The target is an SRPBCC family protein from Actinomycetota, and the binder is a nanobody. The site combines a hydrophobic helical surface with neighboring loops and strands.

Target sequence: MGRVHVRAHGAVPPERFVAALTDFGAGREEIWGNSDPRHLAVHDRGETWAEVTEGSAAGGVWQRLRYDWSVPDEVTLEVLDSNAFGAGSRWTYRVESDGAGGCHVDLTIERVPTTTRGRVLDTLLGLGGGAWFARDLRRSLRRLESASRTPA

Starting nanobody: QVQLVETGGGSVQAGDSLTLSCAASERTKGINAMGWYRQVPGKEREPVAALAVNGGDTNYADSVEGRFTISRDNAKNTMYLRMSSLKPEDTAVYYCAAVAGIYRANFFIYWGQGTQVTVSS

In silico complex, binder last:
Amino acid sequence: MGRVHVRAHGAVPPERFVAALTDFGAGREEIWGNSDPRHLAVHDRGETWAEVTEGSAAGGVWQRLRYDWSVPDEVTLEVLDSNAFGAGSRWTYRVESDGAGGCHVDLTIERVPTTTRGRVLDTLLGLGGGAWFARDLRRSLRRLESASRTPA
Amino acid sequence: QVQLVETGGGSVQAGDSLTLSCAASERTKGINAMGWYRQVPGKEREPVAALAVNGGDTNYADSVEGRFTISRDNAKNTMYLRMSSLKPEDTAVYYCAAVAGIYRANFFIYWGQGTQVTVSS
Repeated sequence: MGRVHVRAHGAVPPERFVAALTDFGAGREEIWGNSDPRHLAVHDRGETWAEVTEGSAAGGVWQRLRYDWSVPDEVTLEVLDSNAFGAGSRWTYRVESDGAGGCHVDLTIERVPTTTRGRVLDTLLGLGGGAWFARDLRRSLRRLESASRTPA
Repeated sequence: QVQLVETGGGSVQAGDSLTLSCAASERTKGINAMGWYRQVPGKEREPVAALAVNGGDTNYADSVEGRFTISRDNAKNTMYLRMSSLKPEDTAVYYCAAVAGIYRANFFIYWGQGTQVTVSS
């Protein structure tokens, strides 16, 4: 079981981050860089939860996820099914105000690999203390900052 | 698409040093982590060393820590594994691996074809 914890700062309020992460509509891929609209399916949703499958082109990873944002300033993604990871695998975003209109995002990633693909990914993605997850998160925050600006 | 080519394998004596190279055939844009795995016949591939492409953070298997060094030349798109104080139990086929794609569900693993390292007593 692999576990990674990373932290990043963004110049957007916590509620904007949560709204963007839980928006499965057109344009999601402009914020969340490797979201592929051809491999995103929303199966069901409520006001503070959604069940989706996210994946990649042939040969990549896919995961069926339960998103839950019923707890303020928190989003959890629980893996229900995947070609890489099994039960107990989850992504937890905790978002808190920085006191100046921005946010600090804590991301914890727990992976329970159930296939050879999953075991290799768990090893490589966990190395370096999760630095590439942090860089990816920072890139998404910068994209969200840009999308949130309005002309004067 | 990324292609990875390993070079530098060979036969050496216990205590010798050897350096493996892994060259990417195309731009490595989108590669986030790279590493070395090794495989002994009859066993699964096991991790040896890994490197985050940006930031330079590294990690090693316990069995090689202190003896092996992973590094990367960003200008040449080449990753290296310098192996010193080699032991017969380091004998294996060594594979370069790279993870590209990103975020929650969109990961790809690219593998090299492998290079043999043989360490004699």

Numbering is sequential along each chain rather than by an antibody scheme, and all substitutions are in the binder. Every structure and binding outcome here is computed, not measured.

At the start, the binder's CDR3 reaches target Trp32, Asn34 and Glu54 and rests against the helical residues Leu121, Leu124, Leu125 and Trp132. CDR1 also meets target Trp132, CDR2 meets Leu127 and Arg135, and the framework covers Val120. This nanobody is the first working design.

## Design 1

When I102P and Y103S are introduced into CDR3, predicted binding improves. Ile102 lay against target Asn34 and Trp132, and proline keeps only Trp132. Tyr103 met target Trp32 and Asn34, whereas serine just grazes Gly33 and Asn34. Binder Asn106 also loses a hydrogen bond. These losses do not explain the gain, and neither substitution can be credited alone. Both enter the working design.

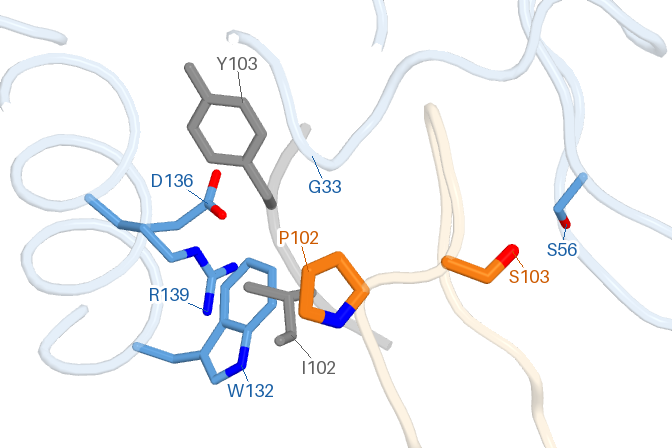
I102P and Y103S near target Trp132 and Gly33, with old side chains gray, new ones orange and target residues blue. These views use one predicted model apiece and draw its polar contacts as dashes; only those that persist from model to model count as bonds in the text.

## Design 2

With N32D in CDR1, predicted affinity drops sharply. Asn32 rested on target Trp132 and hydrogen-bonded to it. The aspartate variant has no reliable placement on the target, so its contacts cannot explain the drop. Asn32 stays.

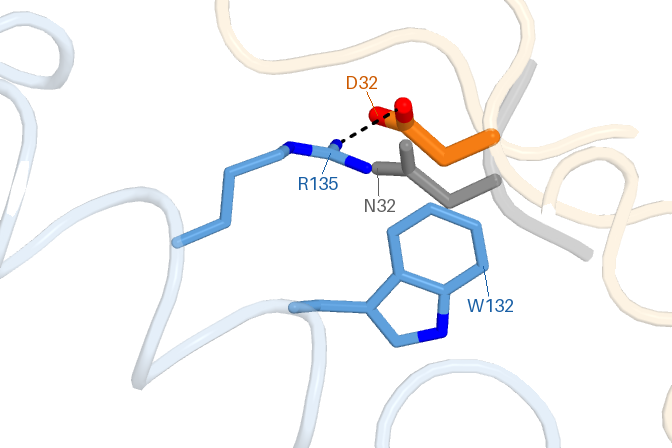
N32D with target Trp132 and Arg135.

## Design 3

G101A, in CDR3, underperforms the working design in predicted binding. Gly101 only brushed target Trp132, and with alanine the complex becomes uncertain. The loop may need glycine's backbone freedom here, and glycine is kept.

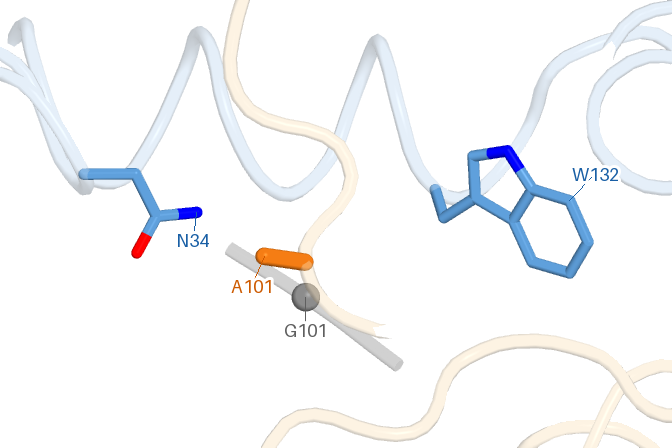
G101A with target Asn34 and Trp132.

## Design 4

When R104Y goes into CDR3, predicted binding declines. In this comparison Arg104 lies against target Asn34. Trading the flexible cation for a rigid ring yields no dependable pose, leaving the cause open. Arg104 remains.

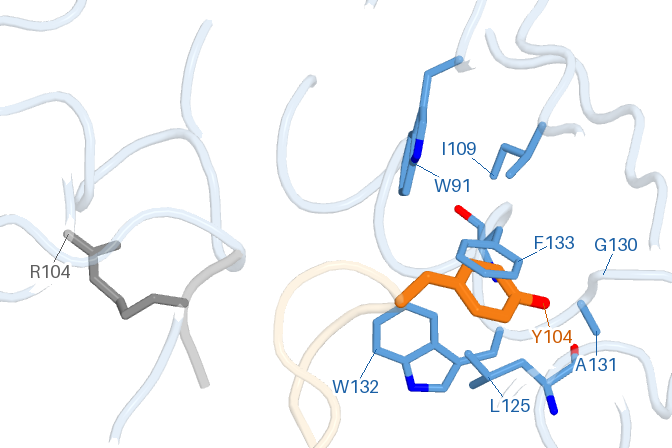
R104Y overlaid on the earlier pose, with target Trp91, Leu125, Trp132 and Phe133.

## Design 5

With G101I and N106K in CDR3, computed affinity is down. Gly101 lightly touched target Trp132, and Asn106 skimmed target Asn34, Glu54, Gly55 and Ser56. The variant cannot be placed with confidence. Either larger side chain might disturb the loop, and neither is kept.

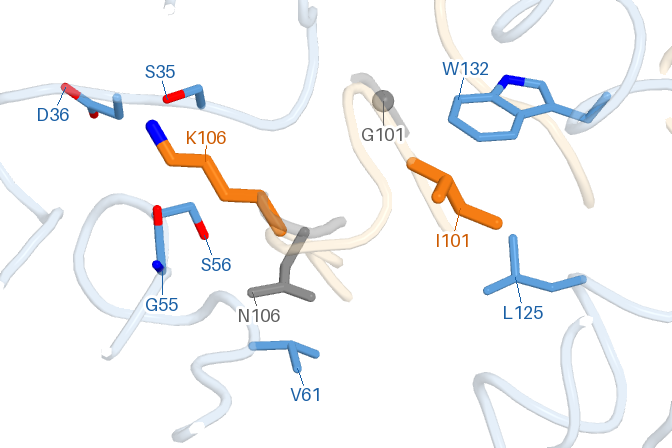
G101I and N106K overlaid on the earlier pose, with target Gly55, Ser56 and Trp132.

## Design 6

P102Y roughly matches the working design in predicted binding. Pro102 sat on target Trp132, while tyrosine meets Asn34. Binder Gly101 gains a backbone hydrogen bond to target Trp132, and Val99 and Arg104 reach target Leu125 and Leu77, respectively. The changes may offset one another. Proline stays.

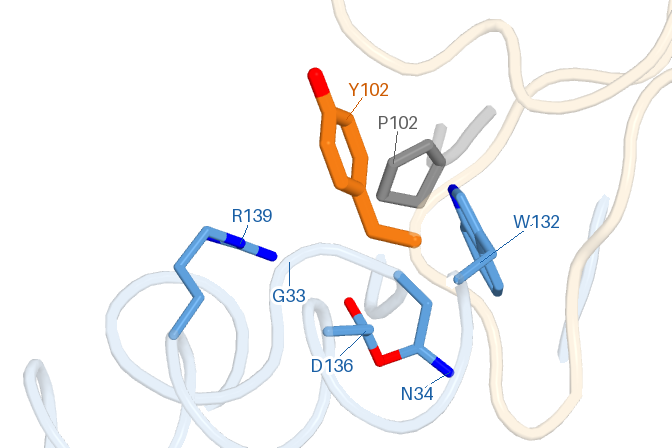
P102Y with target Asn34, Trp132 and Asp136.

## Design 7

When I109L is introduced into CDR3, predicted binding improves. Ile109 lay against target Arg117, Val120 and Leu121, and leucine keeps the first two. Both suit a hydrophobic helix face. Leucine's different branching may fit more comfortably, though no new contact accounts for the gain. Leu109 is carried forward.

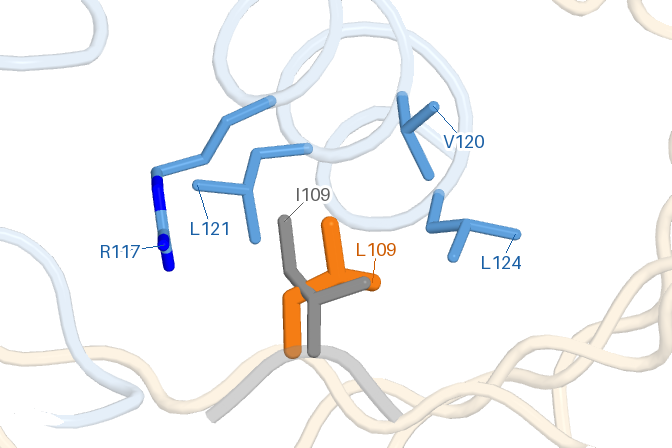
I109L with target Arg117, Val120, Leu121 and Leu124.

## Design 8

With N32D, now alongside Leu109, predicted affinity rises. Aspartate keeps asparagine's packing on target Trp132 and adds a salt bridge to Arg135, although binder Asp57 loses its hydrogen bond to the backbone of target Gly128. The charge pair plausibly helps. However, the same substitution fared much worse in design 2, and the contacts do not show why I109L would reverse that. Asp32 joins the working design.

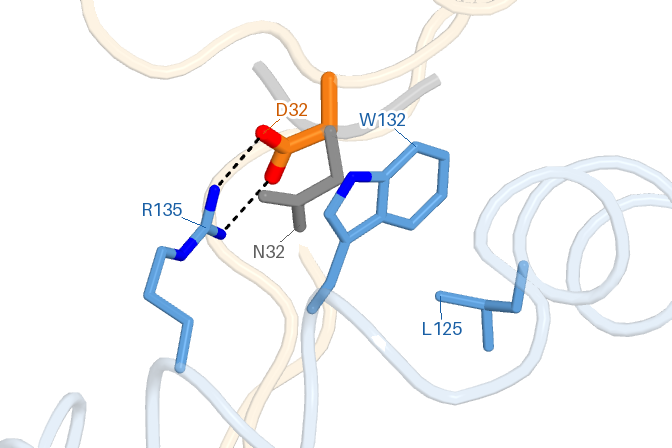
N32D with target Leu125, Trp132 and Arg135.

## Design 9

G101V falls far below the working design in predicted binding. The Gly101 backbone hydrogen-bonded to target Asn34, which valine only grazes. Binder Ser103 also loses its bond to the backbone of target Gly33, while Arg104 gains contact with target Trp32. A branched residue probably distorts this stretch of CDR3. Glycine stays.

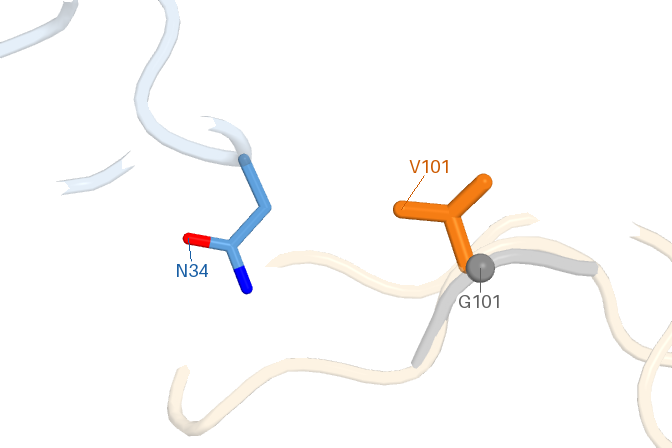
G101V with target Asn34.

## Design 10

When D57G is made in CDR2, predicted binding declines steeply. Asp57 had only a glancing contact with target Leu127, yet the glycine variant finds no trustworthy pose. So small a contact does not explain the loss, though glycine might loosen the loop. Asp57 is retained.

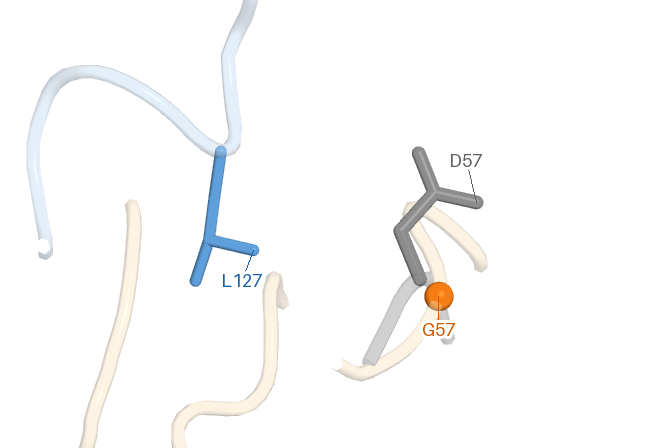
D57G overlaid on the earlier pose, with target Leu127.

## Design 11

With N106D in CDR3, computed affinity is sharply down. Asn106 lay against target Asn34 and Ser56 and hydrogen-bonded to the Asn34 backbone. Aspartate keeps only the packing on Asn34. Binder Gly101 and Ser103 lose their bonds to the same target loop, and Pro102 leaves target Phe133. Asparagine's neutral amide can donate a hydrogen bond where a carboxylate cannot, which may help organize this region. Asn106 stays.

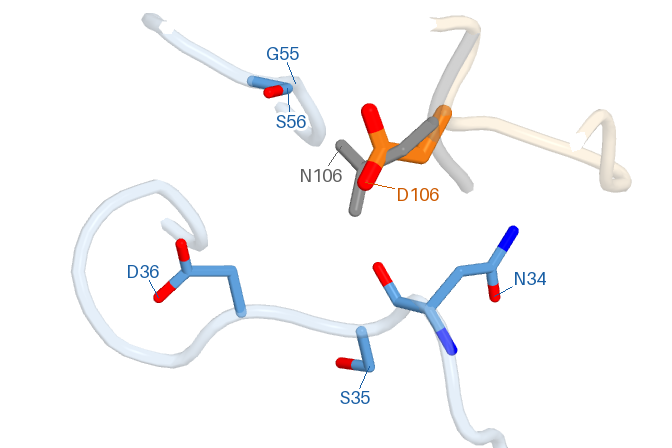
N106D with target Asn34, Asp36, Gly55 and Ser56.

## Design 12

G35S in CDR1, together with P102Y, greatly underperforms the working design in predicted binding. Gly35 brushed target Leu124, and Pro102 nestled against target Leu125, Trp132 and Phe133. The variant's placement is unreliable. P102Y was neutral earlier, which casts suspicion on serine, but the background has since changed. Neither is kept.

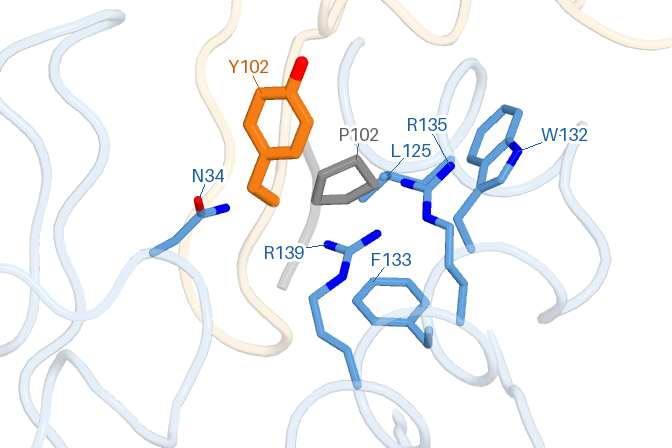
P102Y overlaid on the earlier pose, with target Leu125, Trp132 and Phe133.

## Design 13

When D57R and R104I are introduced, predicted binding improves. Asp57 scarcely reached target Leu127, whereas the longer arginine lies against it and hydrogen-bonds to its backbone. Arg104 here had a salt bridge to target Glu54, a hydrogen bond to Tyr67 and packing on Leu77 and Trp91, but sat near the like charge of Arg28. Isoleucine instead rests on target Trp32. Binder Val99 gains contact with target Leu125, and Phe107 a backbone bond to target Ser56.

Relief of repulsion may contribute, but R104Y also removed the charge and fared worse, so shape may matter too. Both substitutions are carried forward, their shares unresolved.

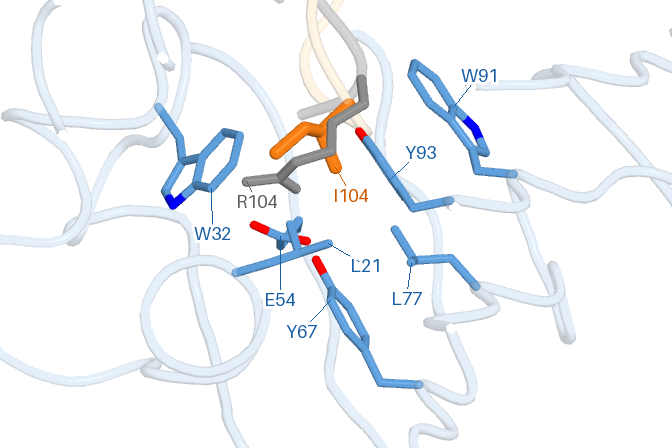
R104I with target Trp32, Glu54, Tyr67, Leu77 and Trp91.

## Design 14

With M34L in CDR1 and V99L in CDR3, predicted affinity is essentially flat. Binder residue 34 only grazes target Leu124 in either form. Leu99 keeps valine's contacts with target Leu124 and Leu125 and adds Trp132. Binder Tyr37 gains a hydrogen bond to target Thr123, but Ala52 leaves target Trp132 and Phe107 loses its bond to target Ser56. Neither substitution is adopted.

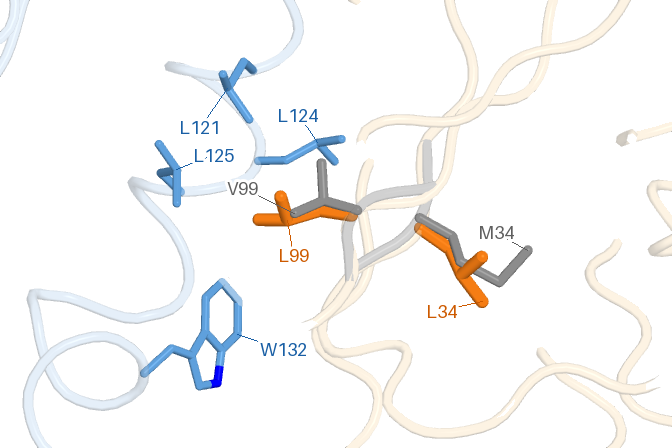
M34L and V99L with target Leu124, Leu125 and Trp132.

## Design 15

V99L alone about matches the working design in predicted binding. Leucine again adds target Trp132 to valine's contacts, with the same bond gained at Tyr37 and lost at Phe107. Binder Leu109 also leaves target Arg117. The extra bulk seems to redistribute contacts without net benefit, and M34L appears to have mattered little. Val99 remains.

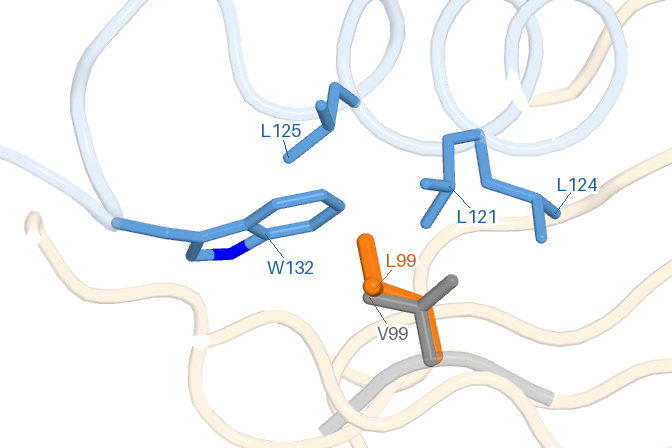
V99L with target Leu121, Leu124, Leu125 and Trp132.

## Design 16

When G101V enters the current working design, predicted binding declines. Valine gives up glycine's backbone bond to target Asn34 and settles against target Leu125, Trp132 and Phe133. Binder Pro102 shifts from target Leu125 and Trp132 to Asn34, while Ser103 leaves Asn34 and bonds to target Tyr93. The new packing apparently does not repay the rearrangement. Gly101 stays.

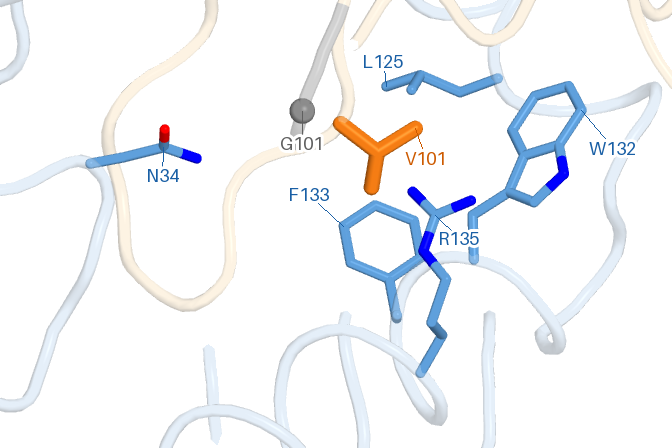
G101V with target Asn34, Leu125, Trp132 and Phe133.

## Design 17

With K29S in CDR1 and S103G, A105T and F108L in CDR3, predicted affinity is up. Binder position 29 has no consistent target contact before or after. Ser103 touched target Asn34 and hydrogen-bonded to Asp136, while glycine bonds to Asp136 through its backbone. Ala105 merely rested on target Glu54. Threonine hydrogen-bonds to it, makes a backbone bond to target Gln63 and meets Leu65 and Trp91. Leu108 keeps phenylalanine's contact with target Asn34 but not Ser56.

Binder Pro102 trades target Leu125 for Asp136, and Asn106 loses its bond to the backbone of target Asn34. Threonine's hydroxyl and methyl suit its mixed polar and hydrophobic surroundings, but no substitution is isolated. All four are kept.

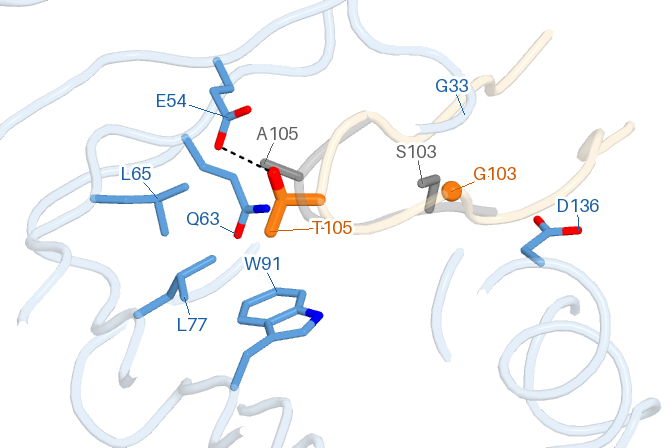
A105T and S103G with target Glu54, Gln63, Leu65, Trp91 and Asp136.

## The final design

Design 17 is the best overall, with a confidently modelled interface and far better predicted binding than the start. It carries K29S, N32D, D57R, I102P, Y103G, R104I, A105T, F108L and I109L.

Final nanobody: QVQLVETGGGSVQAGDSLTLSCAASERTSGIDAMGWYRQVPGKEREPVAALAVNGGRTNYADSVEGRFTISRDNAKNTMYLRMSSLKPEDTAVYYCAAVAGPGITNFLLYWGQGTQVTVSS

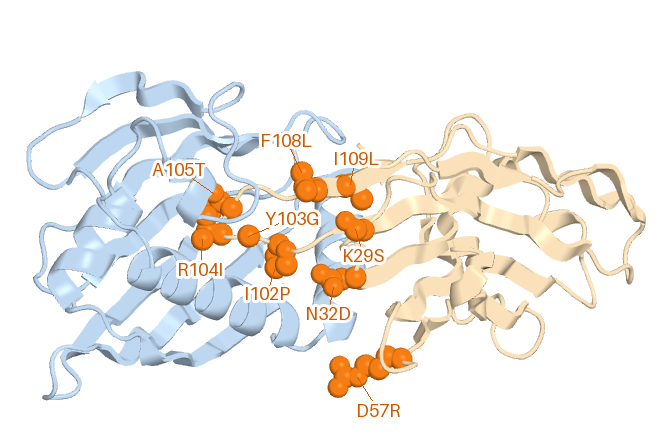
The final complex, with the target pale blue, the binder pale orange and side chains that differ from the start as orange spheres.

## What this target wants

The predictions favor hydrophobic coverage of the target's helices. Binder Val99 covers target Leu124 and Leu125, Leu109 meets Val120 and Leu121, and framework Tyr37 and Trp111 rest on Val120. Binder Phe107, never varied, sits among target Val61, Phe85, Trp91, Leu121, Leu125 and Phe133.

In CDR3, they favor glycine at 101 and a neutral amide at 106, both beside target Asn34. Proline at 102 against target Trp132, glycine at 103 by Asp136, an aliphatic residue at 104 against Trp32 and threonine at 105 by Glu54 also fit, though each arrived with other substitutions. So did Arg57, beside target Leu127. An acid at binder position 32 can pair with target Arg135, but its predicted benefit depends on the background.

The predictions disfavor side chains at 101, aspartate at 106, tyrosine at 104 and glycine at 57, and less certainly Lys106 and Ser35. Extra bulk at 99 brings no predicted gain, and added hydrophobic contact appears unhelpful when it costs CDR3 its hydrogen bonds.